Substitutions in a minibinder against Lon protease

The target was Lon protease from Pseudomonadota, possibly a single domain of it.

Target sequence: MNAERSERIEIPALPLRDVVVYPHMVIPLFVGREKSIRCLEAAMDQDKKVLMVAQKDATMDEPGVNDLFSVGTVASILQMLKLPDGTVKVLVEGIQRARITTLADNGEHFSAQAEYLASTSIDEQEQEVMIRTAVNQFDGYIKLNKKIRRKS

Starting binder: SLEEQEKKFAEIFKEKAIEILKRDAKKYGDDELARKYMKNYVRNHAAFFTDDEMKELFEEIEKQ

This is the structural model for those sequences.
């Protein structure tokens, strides 16, 4: 499948413990880890884009480059709010899936080289299924988030 | 203030979520599975909507 070239990007990467953000999905997130907050700040200073990628192990506090899945979602940051306890409440909108080709830790935050997964490989029916899958995962995300969410 | 920032955050989320849900209800609303997912999304984010907004969203989803 190569009817369209995949667009390549360099983008700050944000590890998520146990939620997957999909295209056409808007979701508020709470972010407490300093590296993750720096990632969001870097994105805000640039083009407000961040690559959201799930951790292989949701309980890991300091994931390394090998602890993340290789496909995530580029999202736009719609709003960012620092709370008194030092955590950040961020509103993101999923834009497009992307494959990580190189993931690096630059000492402040993760930075990814990534390729967009071409939109022609994701038709309206597949996008509809992705949205339904994301909504179904919301129930699992909400239940887990209620138990351990405070500093995600 | 924090109160003003929280209000702005909630309003931006609501505006975007309502936009997405109305678009999806129109585009996919004749699909029973899609209606189920849209209702589930609204319920999972109920804390961000008033009772009146919830009622309007469910009516929009069911209108199809």
């Amino acid at each position: 499948m190569n009817a369209e070239r995949s667009e390549r990007i360099e983008i700050p990467a944000l590890p998520l413990r146990d939620v997957v953000v999909y295209p056409h999905m808007v979701i508020p997130l709470f972010v407490g880890r300093e590296k993750s907050i720096r990632c969001l700040e870097a994105a805000m200073d640039q083009d407000k884009k961040v690559l959201m990628v799930a951790q292989k192990d949701a309980t890991m506090d300091e994931p390394g480059v090998n602890d993340l899945f290789s496909v995530g979602t580029v999202a736009s940051i719609l709003q960012m709010l620092k709370l008194p306890d030092g955590t950040v409440k961020v509103l993101v909108e999923g834009i497009q899936r992307a494959r990580i080709t190189t993931l690096a830790d630059n000492g402040e935050h993760f930075s990814a080289q990534a390729e967009y997964l071409a939109s022609t490989s994701i038709d309206e029916q597949e996008q509809e299924v992705m949205i339904r899958t994301a909504v179904n995962q919301f129930d699992g995300y909400i239940k887990l988030n209620k138990k351990i969410r405070r500093k995600s | 203030s924090l109160e003003e920032q929280e209000k702005k955050f909630a309003e931006i989320f609501k505006e975007k979520a309502i936009e997405i849900l109305k678009r999806d209800a129109k585009k996919y609303g004749d699909d029973e599975l899609a209606r189920k997912y849209m209702k589930n999304y609204v319920r999972n984010h109920a804390a961000f909507f008033t009772d009146d907004e919830m009622k309007e969203l469910f009516e929009e989803i069911e209108k199809q």

All structures and binding effects here are model predictions, and experiments might show something different.

Step 1. With F13→Y/K16→F, the binder was expected to bind much less tightly than the starting design, which remained the baseline. In its first helix, F13 had rested against the target's V26, P28 and L91, while K16 touched V26 and L78 and formed a salt bridge with E93. The variant could not be placed reliably on the target. A hydroxyl in a nonpolar patch and the loss of a charge pair were both plausible causes.

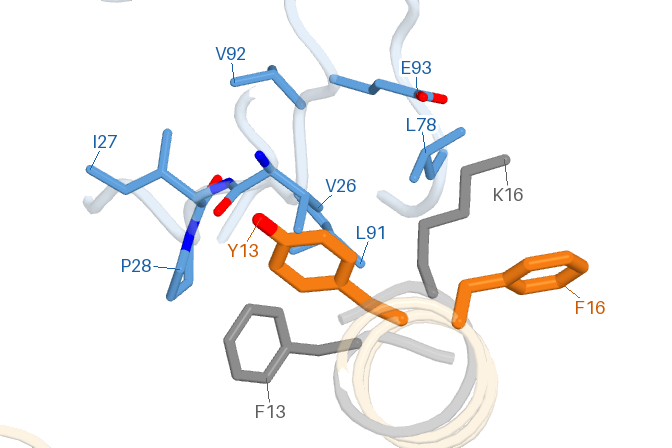
F13→Y/K16→F overlaid on the earlier pose near target V26, P28, L91 and E93, with old side chains gray, new ones orange and target residues blue. Dashes in these pictures mark polar contacts in a single prediction; only those that persist from model to model count as bonds in the text.

Step 2. The D31→H/A47→E variant showed better predicted binding and became the baseline. D31, in the binder's second helix, had sat near the target's E128, so histidine may have relieved a repulsion between like charges. Neither H31 nor E47 held a steady contact, however, and their contributions could not be separated. Elsewhere, the binder's K16 gained packing against target E93, Y37 reached F138 and N40 formed a hydrogen bond with D139, while K8 loosened from Q79.

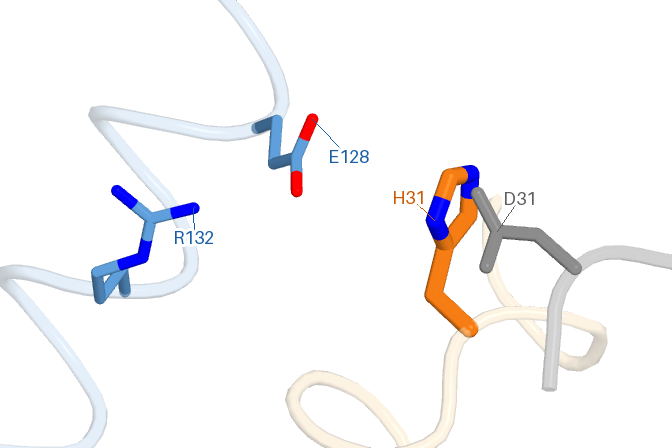
D31→H beside target E128 and R132.

Step 3. For predicted binding to the target, F13→Y/N40→L was strongly unfavorable. No dependable pose emerged, and the pair was dropped. Tyrosine again brought a polar group to the target's V26, P28 and L91, and leucine could not make the hydrogen bond that the binder's N40 had made with D139. The recurrence of F13→Y cast suspicion on it without isolating it.

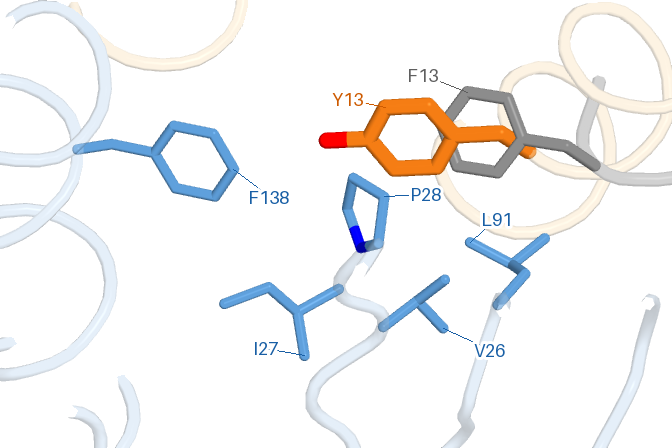
F13→Y among target V26, P28, L91 and F138.

Step 4. Per the model, Y28→I/L33→I probably impaired recognition of the target severely, so the baseline stood. The binder's Y28, in the first helix, had lain against target Q127 and I131, and L33, in the second, against R132. The variant's position was uncertain. Isoleucine is hydrophobic too, but it has less reach than tyrosine and branches closer to the backbone than leucine, which may have spoiled the fit along this target helix.

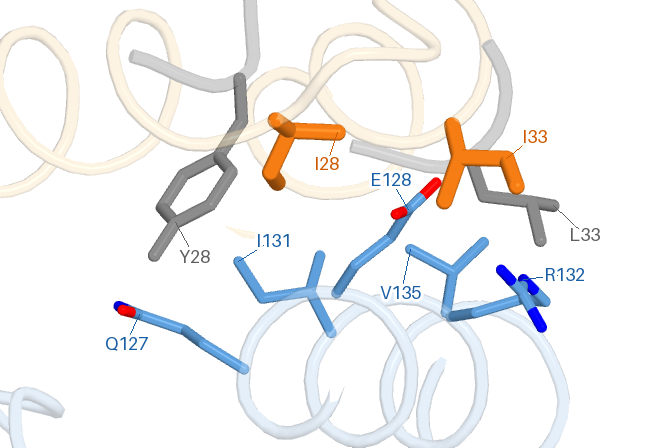
Y28→I/L33→I near target Q127, I131 and R132.

Step 5. With E6→F/F48→I, binding was expected to be much weaker, and neither substitution was kept. The binder's E6 had touched target L81 and paired with K89, while F48, in the second helix, covered P28. No credible complex was obtained. A bulky ring may have been a poor neighbor for the lysine, or isoleucine a poor replacement for an aromatic face against the proline.

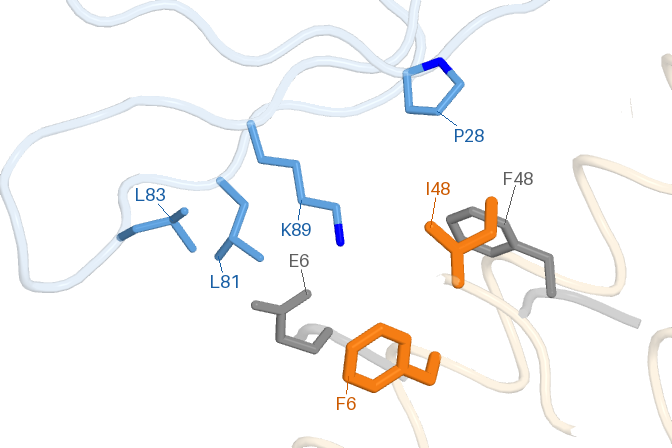
E6→F/F48→I overlaid on the earlier pose near target P28, L81 and K89.

Step 6. The Y37→F/N44→Q variant showed essentially unchanged predicted binding and did not displace the baseline. In the binder's second helix, F37 kept the tyrosine's contacts with target A134 and F138 but lost V135, which the binder's L33 picked up. Q44 stayed on F138 and exchanged I142 for Y141, and the binder's K16 lost its packing against E93. Keeping a ring at 37 and an amide at 44 apparently sufficed in this pose, with no clear need for the hydroxyl.

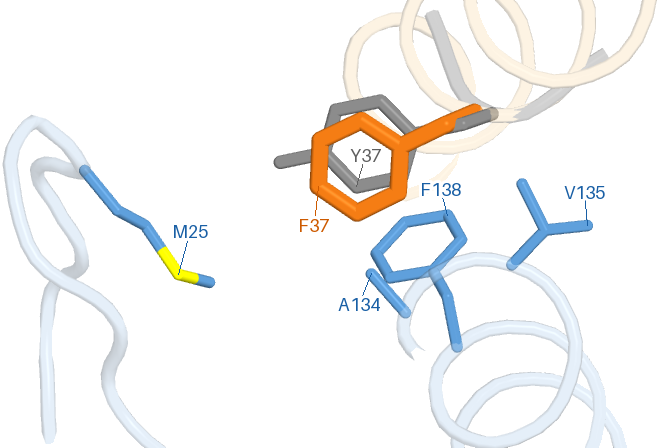
Y37→F beside target A134, V135 and F138.

Step 7. The predicted effect of Q5→D/F13→Y on binding was very unfavorable, and the baseline was retained. The binder's Q5 had leaned on target L81, a nonpolar neighbor ill suited to a short, charged aspartate. As in the earlier variants carrying Y13, no reliable pose was found. That pattern suggested that the patch around the target's V26, P28 and L91 disfavored the added hydroxyl, although a second substitution was present each time.

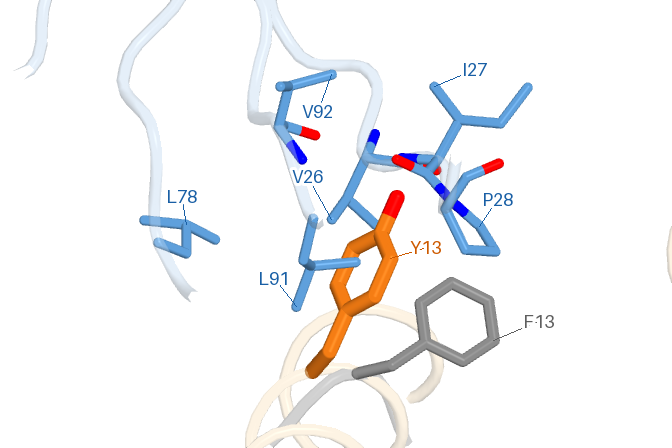
F13→Y overlaid on the earlier pose near target V26, P28 and L91.

Step 8. Per the model, F9→Q/K36→E probably did great harm to recognition, and it was discarded. The binder's F9 had nestled among the target's P28, Q79, K89, V90 and L91, where a polar amide would replace little of the ring's packing. K36 had touched target V135 and formed a salt bridge with D139, so glutamate would turn attraction into repulsion. Either could explain why the variant had no well-defined placement.

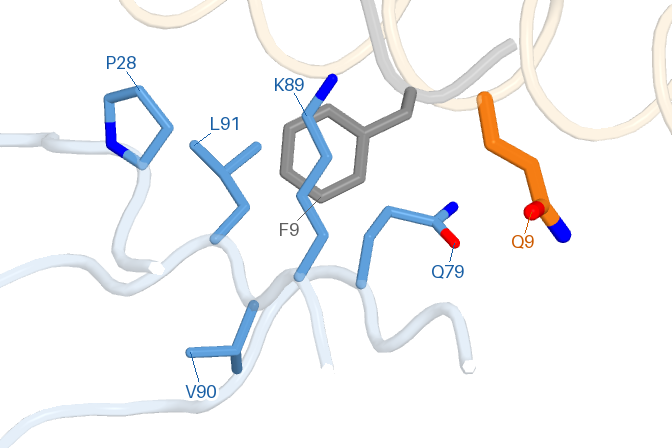
F9→Q overlaid on the earlier pose among target P28, Q79, K89, V90 and L91.

Step 9. With F9→E/A17→W, the binder was expected to bind far less tightly, leaving the baseline in place. Glutamate put a charge where the F9 ring had met target P28, V90 and L91, a burial cost that nearby K89 might not repay. The binder's A17 had only grazed target V26, and tryptophan would need much more room. The model settled on no pose, so these explanations remained inferences.

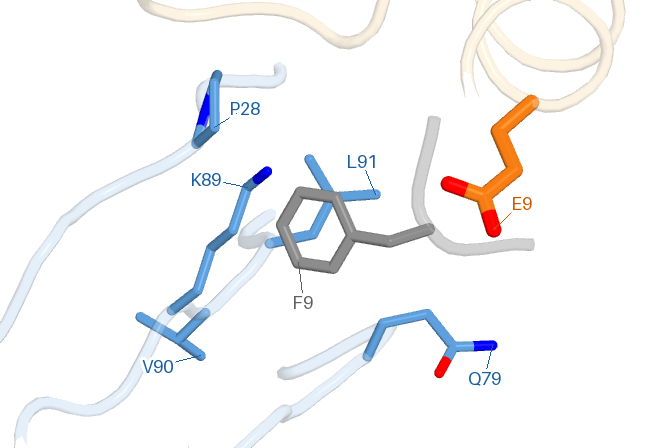
F9→E overlaid on the earlier pose among target P28, K89, V90 and L91.

Step 10. The A17→W/L33→N variant showed much poorer predicted binding and was set aside. Here too the binder could not be positioned with confidence. The large indole at 17 may have crowded the area near target V26 or disturbed the binder's own helices. Asparagine also removed the nonpolar side chain that L33 had laid against the target's R132.

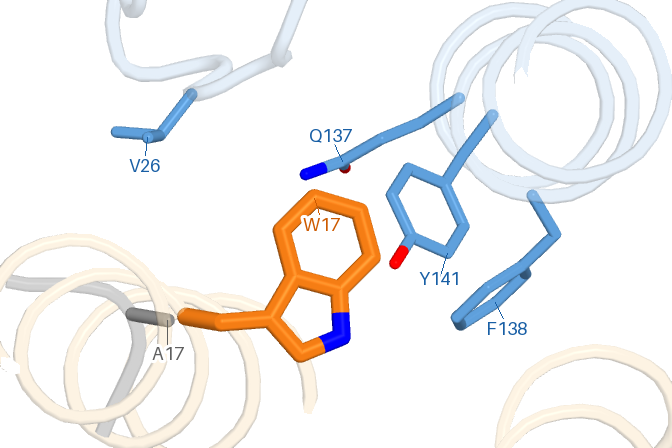
A17→W near target V26, Q137, F138 and Y141.

Step 11. For the modelled interaction, Q5→Y/E6→V was highly unfavorable, and the baseline carried on. Both original residues, early in the binder's first helix, had touched target L81, and E6 had also paired with K89. Although more hydrophobic side chains might seem to suit a leucine, no trustworthy pose resulted. Tyrosine's bulk or valine's low helix propensity may have mattered, but the contacts did not settle the cause.

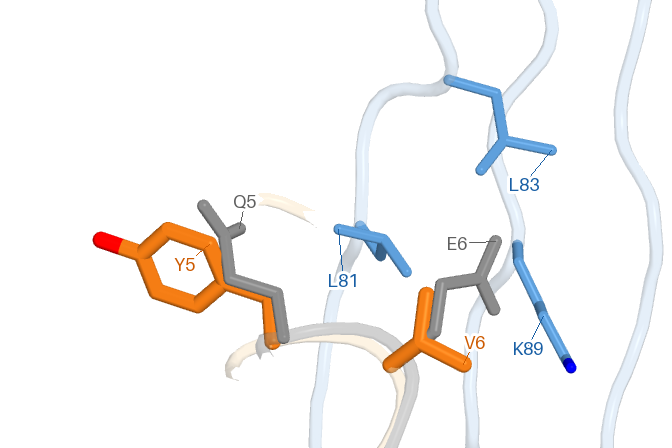
Q5→Y/E6→V near target L81, L83 and K89.

Step 12. Per the model, K8→G/N40→Q probably left recognition about intact, and it was not adopted. The binder's K8 had only brushed target Q79, and glycine made no lasting contact. Q40 traded the hydrogen bond with target D139 for packing against N136 and Q137. The pose shifted: the binder's L33 left target R132 for M130 and a backbone hydrogen bond with T133, Y37 moved from A134 to R132, and Y28 left Q127. This target helix seemed to accept more than one arrangement.

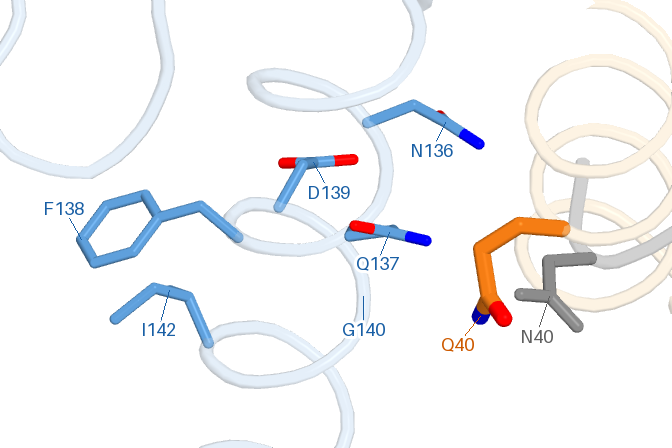
N40→Q near target N136, Q137 and D139.

Step 13. With Y37→V/F48→D, the binder was expected to hold the target much more weakly, and the baseline was kept. The pair removed two rings from the second helix, one lying on target A134, V135 and F138 and the other on P28, and left no convincing pose. Unlike the phenylalanine of step 6, valine was probably too short to cover the first surface, while aspartate offered a charge to a nonpolar proline.

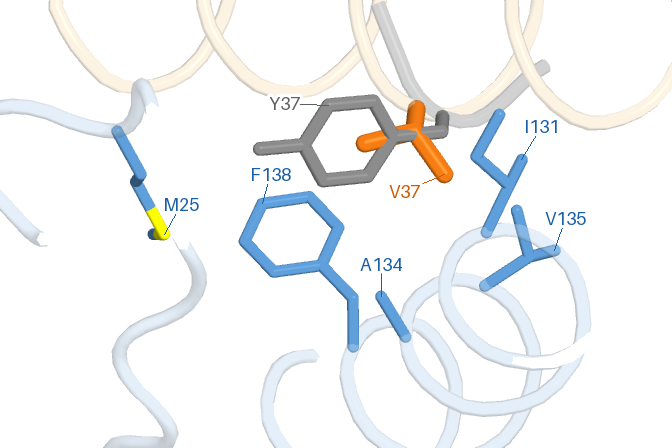
Y37→V beside target A134, V135 and F138.

Step 14. The F13→L/F48→I variant showed far poorer predicted binding and was not carried forward. Both binder phenylalanines had contacted the target's P28, with F13 also reaching V26 and L91. The replacements were still hydrophobic, yet the binding mode became uncertain. This suggested that ring size and flatness mattered at one or both positions.

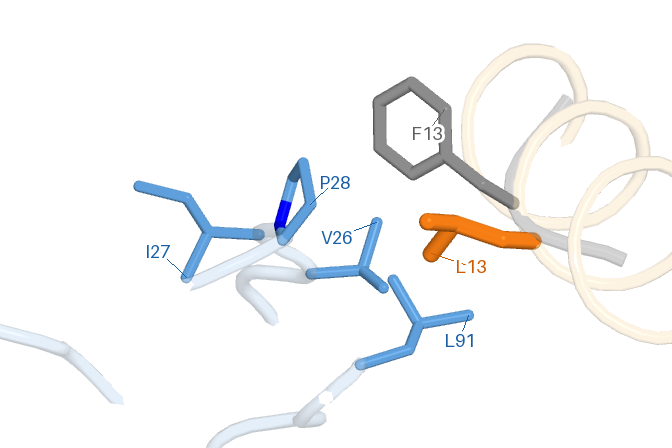
F13→L overlaid on the earlier pose near target V26, P28 and L91.

Step 15. The computed effect of I12→R/Y41→F on binding was strongly unfavorable, so the baseline held. The variant did have a pose, in which the binder's R12 kept target L91 but lost Q79, now touched by K8. Y41 had formed a hydrogen bond with the backbone of target V26 and packed against F138, whereas F41 only skimmed V26. The binder's L33 also lost R132, and N40 its bond with D139. The missing hydroxyl was a plausible cause, as was a charge beside the target's L91.

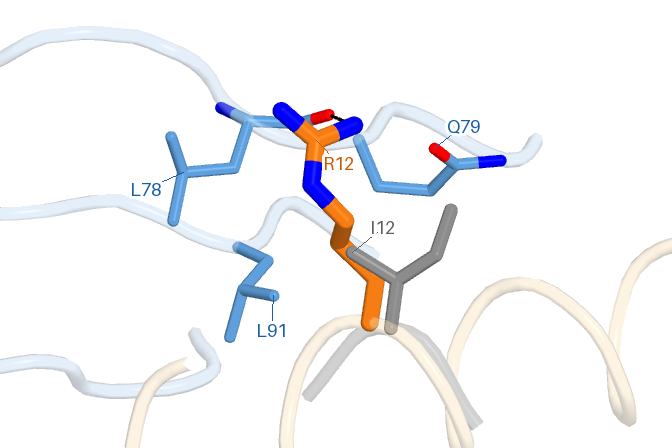
I12→R beside target L78, Q79 and L91.

Step 16. Per the model, L2→V/E6→I probably enhanced recognition greatly, and the variant became the baseline. The local contacts did not explain this. V2 gave up the leucine's packing on target L81 and P84, and I6 only brushed L81, with no salt bridge to K89. The pose shifted, however, bringing the binder's K8 onto target Q79 and both I12 and K16 onto L78, while Y28 left Q127 and both Y37 and Y41 left F138. The gain may have come from this reseating. It also suggested that losing the salt bridge was not enough to explain steps 5 and 11.

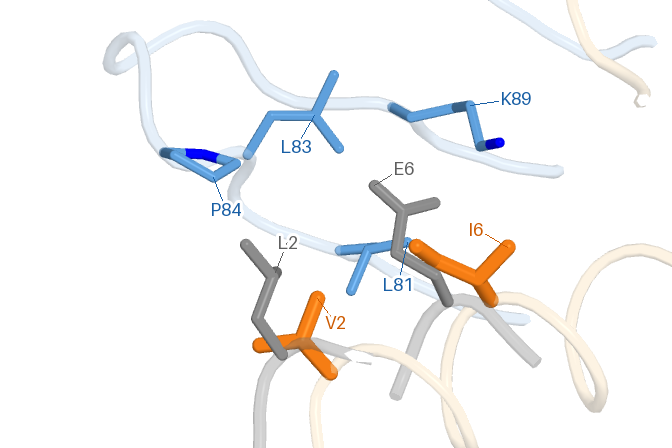
L2→V/E6→I near target L81, P84 and K89.

Step 17. With Q5→I/R23→S, the binder was expected to bind much less tightly than the new baseline, which was retained. The binder's Q5 had been making a backbone hydrogen bond with target Q79. R23, further along the first helix, had lain against target H24 and bonded to its backbone. Serine was probably too short to do the same, and isoleucine may have altered how the helix sat. The variant had no reliable pose in which to check either idea.

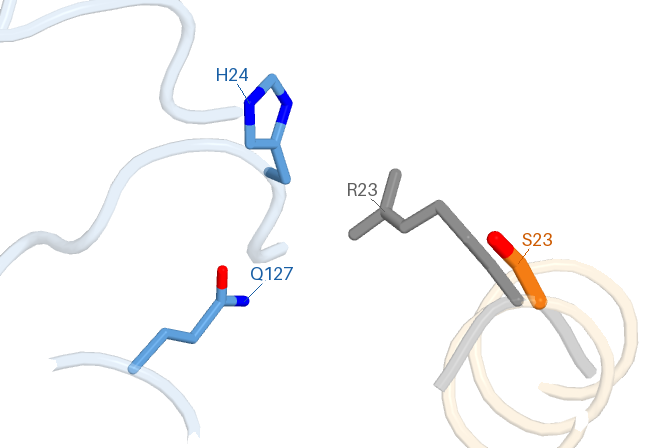
R23→S overlaid on the earlier pose near target H24 and Q127.

Step 18. The I6→Q/E53→Q variant showed better predicted binding and became the baseline. Where the binder's I6 had scarcely reached target L81, Q6 formed a hydrogen bond with K89, and the binder's F9 gained contact with L81. A neutral amide can accept a bond from lysine and suits a helix, which offered a likely explanation. Q53, in the third helix, had no steady target contact, like the glutamate before it, but the removal of that charge could also have contributed.

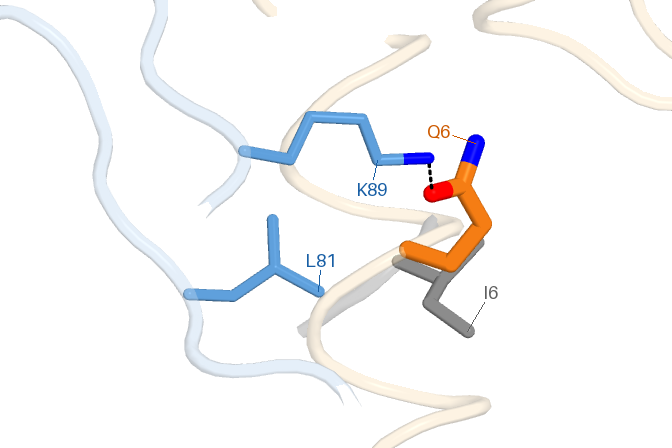
I6→Q beside target L81 and K89.

The design from step 18 was the best overall, with a confidently modelled interface and far better predicted binding than the start. It differed from the starting sequence by L2→V/E6→Q/D31→H/A47→E/E53→Q.

Final binder: SVEEQQKKFAEIFKEKAIEILKRDAKKYGDHELARKYMKNYVRNHAEFFTDDQMKELFEEIEKQ

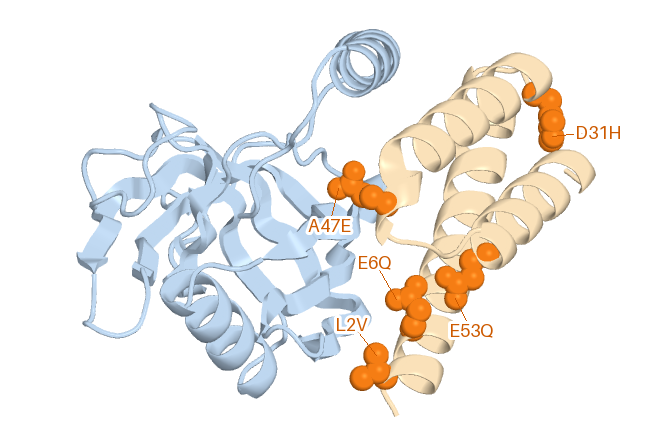
The whole final complex, with the target pale blue, the binder pale orange and side chains that differ from the start as orange spheres.

The predictions favored a binder that covered the target's strands around V26, P28, L78 and L91 with well-fitted nonpolar side chains. Phenylalanines at binder positions 9, 13 and 48 all met target P28, and F48 also reached L29, F30 and K89 in the final model. I12 lay on target L78, Q79 and L91, and I20 on M25 and V26. Every variant that replaced one of these phenylalanines or I12 fared far worse, though always alongside a second substitution.

Around that core, the predictions favored polar groups with specific partners: binder Q6 with target K89, K16 with E93, D24 with R132, and Y41 with the backbone of V26. Contacts with the target's helix were more adaptable, apparently preferring a ring at binder position 37 and tolerating either amide at 44. In the final model, Y37 lay against target M25, R132, T133 and N136, and N44 formed hydrogen bonds with N136 and K143.

The predictions argued against polar or smaller replacements for the core phenylalanines, tyrosine at 13, tryptophan at 17, loss of the Y41 hydroxyl and, more tentatively, an acidic residue near the target's E128. The favorable substitutions all lay outside the aromatic core and left it intact.